# Tuning a minibinder against a diguanylate cyclase

Target, a diguanylate cyclase sequence from Gammaproteobacteria: MTRCFNRRYLTELAHRQLDAWGCLVFDLDHFKEINDTQGHAEGDAVLIKFAAFLESKLLDNEAVIRLGGDEFLVFVPGATAERMHQLEDCYRDHADEAPIRFSGGCAVSRPHESVGDTINRADLKLYDRRKQERS

Starting minibinder, 78 residues: MSEEERRALLLDLDNLEGGAKVRLGPISEIFAEYLVEQWRRRPAVRRAAERLLRYIRSQDRRSFRREARRLRRRYLGQ

Here is the predicted structure of the unmutated complex.
Amino acid sequence: MTRCFNRRYLTELAHRQLDAWGCLVFDLDHFKEINDTQGHAEGDAVLIKFAAFLESKLLDNEAVIRLGGDEFLVFVPGATAERMHQLEDCYRDHADEAPIRFSGGCAVSRPHESVGDTINRADLKLYDRRKQERS
Amino acid sequence: MSEEERRALLLDLDNLEGGAKVRLGPISEIFAEYLVEQWRRRPAVRRAAERLLRYIRSQDRRSFRREARRLRRRYLGQ
């Protein structure tokens, strides 16, 4: 059983009183091609395996959230910069264990910042990385 | 609209617009869907939320920004 939550869990978190926290946002490289060439059942299997891969590197109080499509968020309560760096390194160093190549972005919350704004900062890093990969 | 309701709407719109700054993607869609559900007993808010969700799905950033600004002005004095 993976600790992968649906997108509604994100809105629940956004309404909690959160202290410092962090997130990583991921998307899968060329996921549409998997669906197009191998069918949606195979695409769904890849999504399940990727969620398990993400969860396998997490502590008990950390969670994977499926945002929709091929996008995922890892939620890290009580995050320090050190924990987020360690986690980024871990996913990068074990990327060959994932069922598919992926791209990510990371952010740590700031005081008085909305949950949506924090995630946007992680999303910006992912967006910038995807642009570099296409060039 | 009560003070408690205004605070809730402010939080919901902050999350929605915050998640939309880079792109109109799954983050903004999630928060717009939540806004539709949460505010269904406030028809004017619900209808505005439904338009916001439609603009996200159609990638219409200009209309999204205009609708969000109008909603804030009407209920939050912004």

The site was mostly helical, running across target residues Arg7 to His15 and Val115 to Tyr127, with strand residues Leu67 and Glu71 alongside. The binder met it with two helices and their connecting loop.

All structures and binding outcomes here are predictions, with no measurements behind them. Each mutant was built from and compared with the best design so far, called the reference.

## 1. Asp14Pro

With proline in place of binder Asp14, predicted affinity fell sharply. The aspartate had only grazed target Ser114, and the mutant could not be placed confidently. Proline lacks a backbone NH, so it probably disrupted the first helix.

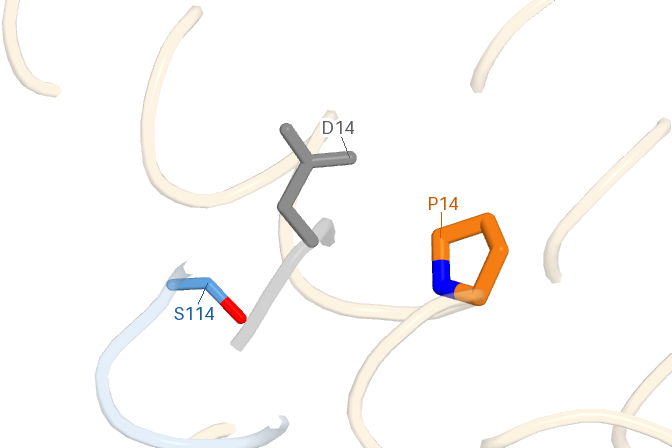
Asp14Pro overlaid on the earlier pose near target Ser114, with the old side chain gray, the new one orange and target residues blue. Only one of the repeated predictions is pictured each time, with dashes for its possible hydrogen bonds; the text follows the consensus of the predictions, so the two can differ.

## 2. Phe31Ser

Serine in place of binder Phe31 was predicted to be very damaging. The ring, on the second helix, had rested against target Leu10, Thr11 and Ala14. No reliable complex emerged with serine, which was likely too small and polar to cover that patch.

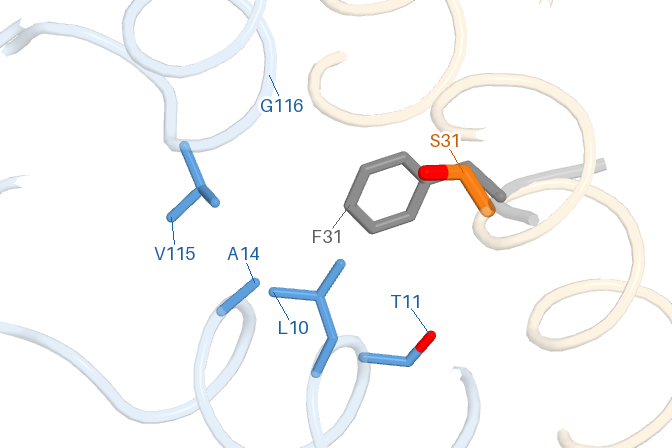
Phe31Ser with target Leu10, Thr11 and Ala14.

## 3. Gly18Asn

The mutant with asparagine in place of binder Gly18 was a far poorer predicted binder. This first-helix glycine had brushed target Gly116, Asp117 and Asn120. The mutant's binding position was uncertain, perhaps because the close approach left no room for asparagine.

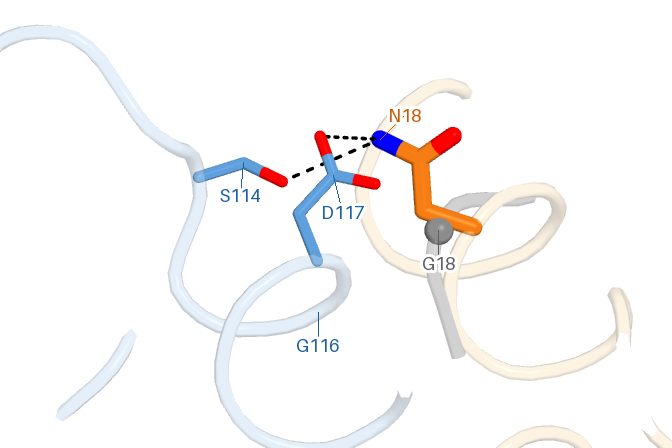
Gly18Asn with target Ser114, Gly116 and Asp117.

## 4. Arg23Glu

Putting glutamate in place of Arg23, in the binder's loop, lowered predicted affinity steeply. Arginine had formed salt bridges with target Glu71 and Asp123, whereas the mutant found no convincing pose. A negative charge would presumably be repelled by both acids.

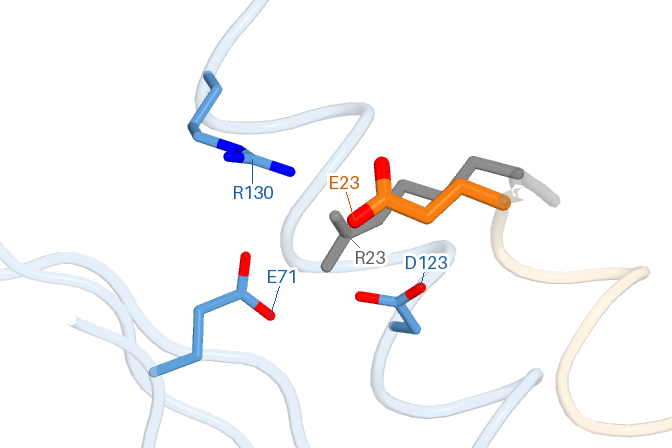
Arg23Glu overlaid on the earlier pose, with target Glu71, Asp123 and Arg130.

## 5. Pro26Ile

Isoleucine in place of binder Pro26 was predicted to be advantageous, and this mutant became the reference. Both residues lay against target Leu67 and Glu71 from the start of the second helix. The larger, branched side chain may have fitted that surface more snugly. The gain came even though binder Glu29 lost its salt bridge to target Arg7.

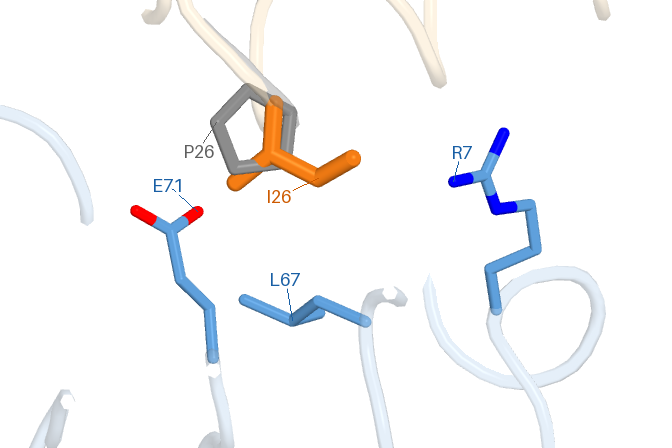
Pro26Ile with target Arg7, Leu67 and Glu71.

## 6. Lys21Arg and Glu33Leu

With arginine in place of binder Lys21 and leucine in place of Glu33, the design was predicted to bind much worse. At the end of the first helix, arginine preserved lysine's salt bridge to target Asp117. On the second, leucine only skimmed target Arg7, glutamate's former partner. That lost charge pair was a plausible cause, but neither mutation was tested alone.

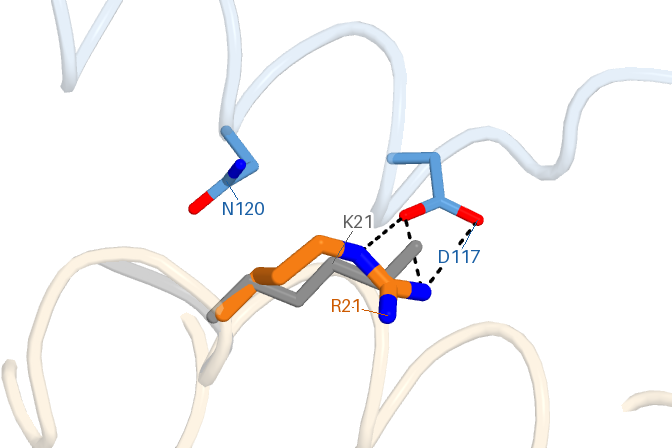
Lys21Arg with target Asp117 and Asn120.

## 7. Glu33Arg

Predicted affinity fell with arginine in place of binder Glu33. The salt bridge to target Arg7 gave way to two neighboring positive charges, suggesting that this spot favored an acid.

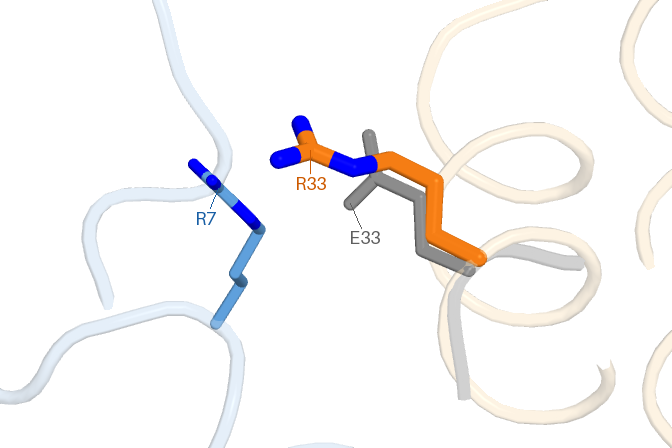
Glu33Arg with target Arg7.

## 8. Lys21Leu

The mutant carrying leucine in place of binder Lys21 was far inferior by the score. Leucine leaned on target Asn120 but could not form lysine's salt bridge with target Asp117. Nonpolar contact was apparently a poor substitute for the charge pair.

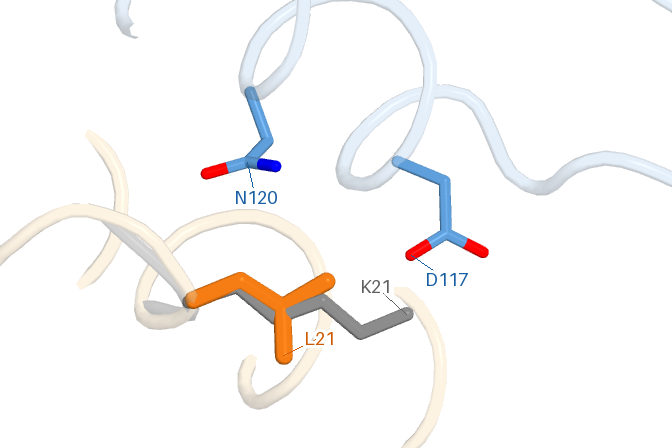
Lys21Leu with target Asp117 and Asn120.

## 9. Lys21Phe and Arg23Gln

Phenylalanine in place of binder Lys21, together with glutamine in place of Arg23, was predicted to be highly damaging. The ring hardly reached target Asn120, while glutamine hydrogen-bonded to target Asp123 and touched Tyr127. Both positions lost their salt bridges. New links from binder Tyr34 to target His15 and binder Glu37 to target Arg8 evidently did not compensate.

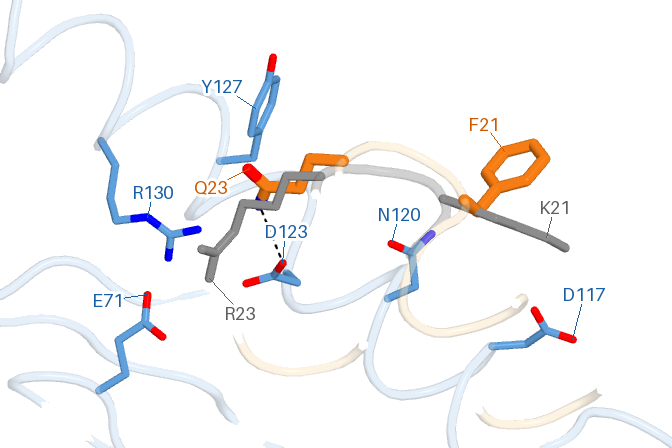
Lys21Phe and Arg23Gln with target Glu71, Asp117, Asn120, Asp123 and Tyr127.

## 10. Gly19Ser and Ser28Ala

Predicted affinity rose with serine in place of binder Gly19 and alanine in place of Ser28, and both were carried forward. In the reference, the first-helix glycine had only loosely touched target Gly116. Serine settled against it with a backbone-to-backbone hydrogen bond, and binder Lys21 regained a backbone hydrogen bond to target Asn120. Position 28 made no lasting target contact either way, but alanine may have steadied the second helix, so the credit could not be divided.

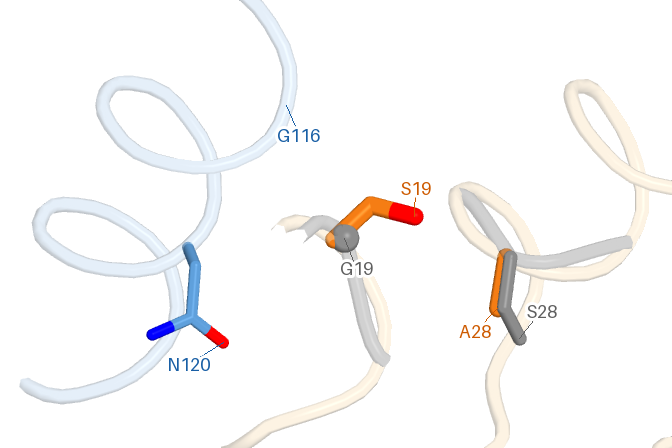
Gly19Ser and Ser28Ala with target Gly116 and Asn120.

## 11. Glu33Val and Tyr34Phe

Valine in place of binder Glu33, plus phenylalanine in place of Tyr34, made a much poorer predicted binder. Glutamate had paired with target Arg7, and tyrosine had covered target Thr11 and His15. The mutant yielded no dependable pose, and either the missing charge or the missing hydroxyl could have contributed.

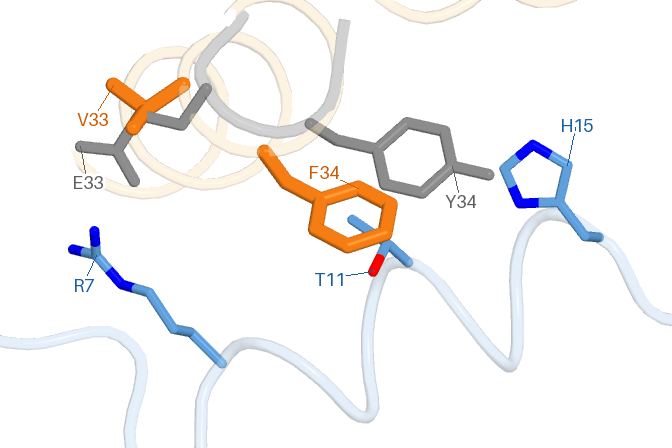
Glu33Val and Tyr34Phe overlaid on the earlier pose, with target Arg7, Thr11 and His15.

## 12. Val22His

With histidine in place of Val22 in the binder's loop, the design was predicted to bind better and became the reference. Histidine kept the backbone hydrogen bond to target Asn120 and the packing against target Asp123, Leu124 and Tyr127. Binder Asp14 also gained a backbone hydrogen bond to target Ser114. A polar ring may have suited this mixed surface, though the contacts changed too little to say.

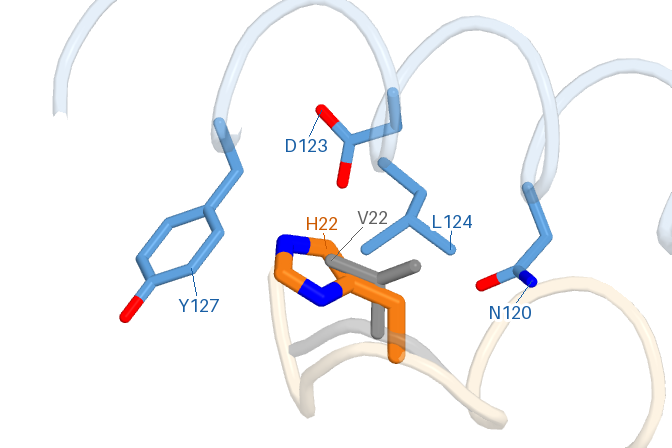
Val22His with target Asn120, Asp123, Leu124 and Tyr127.

## 13. Asp14Lys and Arg23Asn

Lysine in place of binder Asp14 and asparagine in place of Arg23 together cut predicted affinity drastically. Lysine retained the backbone bond to target Ser114. The short, neutral asparagine lost both salt bridges and scarcely reached target Asp123, making it the likelier cause. Binder Ile26 also lost contact with target Glu71.

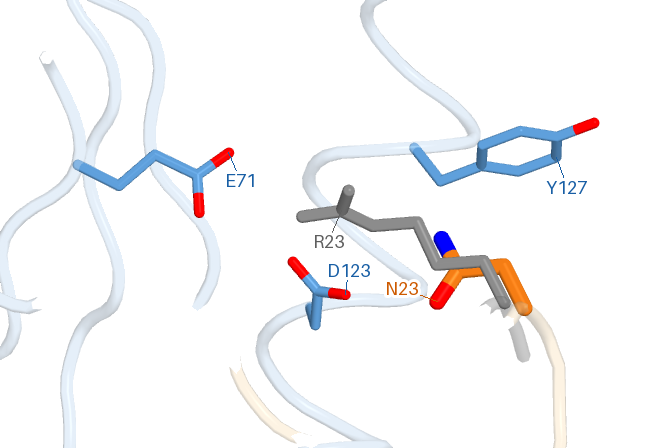
Arg23Asn with target Glu71, Asp123 and Tyr127.

## 14. Arg23Met

Methionine in place of binder Arg23 was predicted to bind far worse. It lay against target Asp123 and Tyr127, while binder His22 lost its packing with both. The salt bridges to target Glu71 and Asp123 were gone, suggesting that a long side chain without a positive charge was not enough.

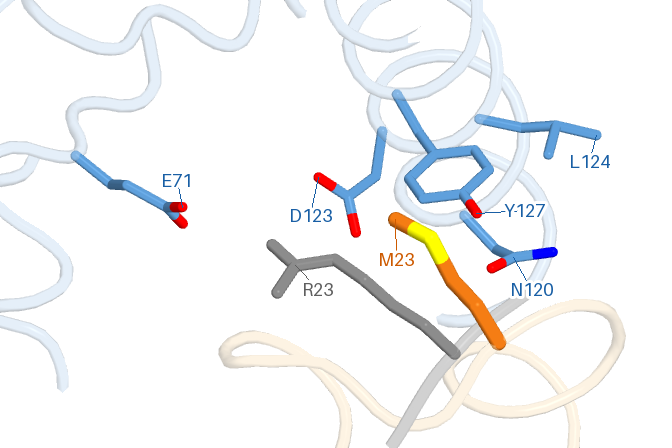
Arg23Met with target Glu71, Asp123 and Tyr127.

## 15. Lys21Asp and Phe31Tyr

The combination of aspartate in place of binder Lys21 and tyrosine in place of Phe31 was greatly inferior by the score. Tyrosine kept the packing on target Leu10, Thr11 and Ala14 and added a hydrogen bond to the Leu10 backbone. Aspartate gave up the salt bridge to target Asp117 and only brushed Asn120. The charge reversal seemed the more probable cause, leaving tyrosine's own effect unknown.

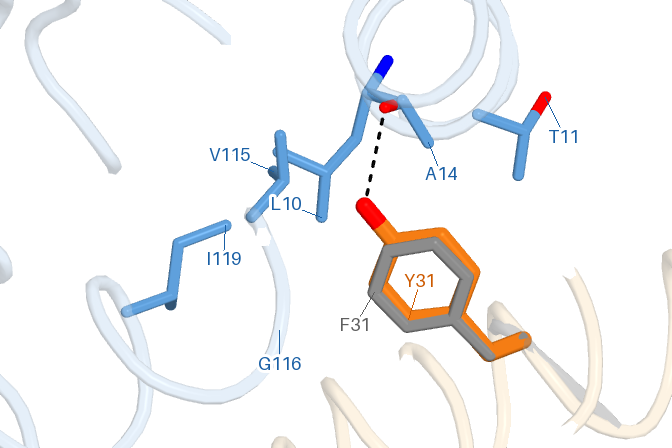
Phe31Tyr with target Leu10, Thr11 and Ala14.

## 16. Ser19Ala and His22Thr

Alanine in place of binder Ser19, with threonine in place of His22, gave a poorer predicted binder. Alanine kept the backbone bond to target Gly116 but no longer packed against it. Threonine added a hydrogen bond to target Asn120 but lost contact with Asp123, which binder Ile27 picked up. Binder Asp14 also lost its bond to target Ser114. Either smaller side chain may have loosened the fit.

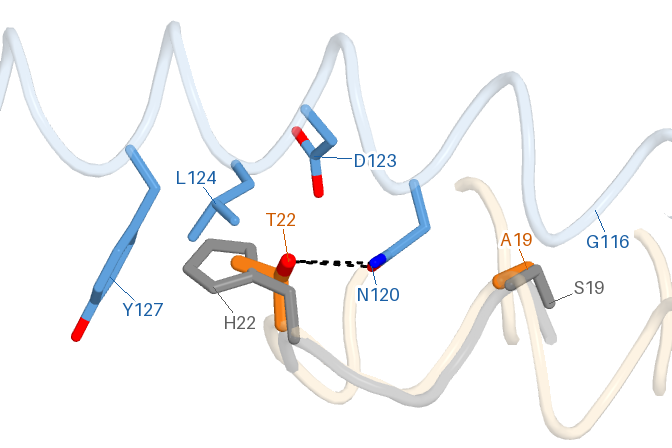
Ser19Ala and His22Thr with target Gly116, Asn120, Asp123, Leu124 and Tyr127.

## 17. Ser19Asp

Aspartate in place of binder Ser19 sent predicted affinity far down. Serine had nestled against target Gly116, but the mutant had no trustworthy placement. A larger, negative side chain may have been crowded there or repelled by target Asp117.

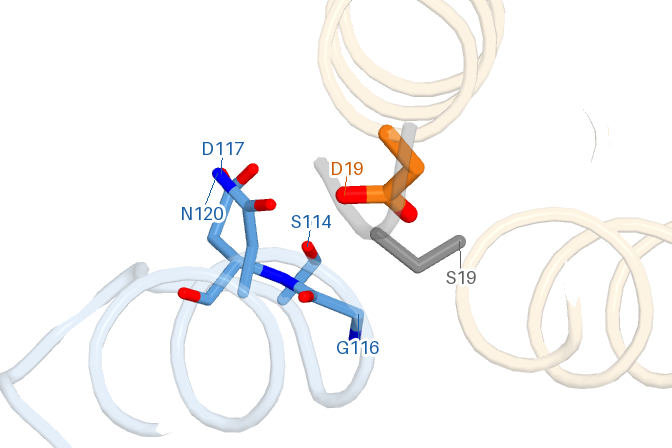
Ser19Asp with target Ser114, Gly116, Asp117 and Asn120.

## The best design

Mutant 12 finished on top, carrying Gly19Ser, Val22His, Pro26Ile and Ser28Ala. Its interface was modelled confidently, and it was predicted to bind far better than the starting design.

Final sequence: MSEEERRALLLDLDNLEGSAKHRLGIIAEIFAEYLVEQWRRRPAVRRAAERLLRYIRSQDRRSFRREARRLRRRYLGQ

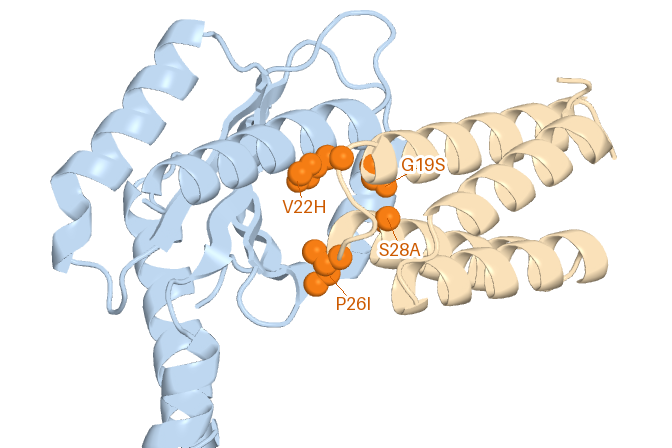
The final complex, with the target pale blue, the binder pale orange and side chains that differ from the start as orange spheres.

## What this target wants

The predictions favored complementary charges: binder Arg23 between target Glu71 and Asp123, binder Lys21 opposite target Asp117, and binder Glu33 beside target Arg7. Every mutant that neutralized or reversed one of these was predicted to bind worse.

They also favored a nonpolar face on the second helix, with binder Ile26, Ile27 and Ile30 around target Leu67, and the rings of binder Phe31 and Tyr34 over the target's Leu10 to His15 stretch. In the loop, binder His22 suited the surface around target Leu124 and Tyr127.

Near target Gly116, the models preferred small binder residues: glycine at 18 and serine at 19, the latter introduced alongside Ala28. They argued against asparagine at 18, aspartate at 19, proline at 14 and shrinking Phe31 to serine.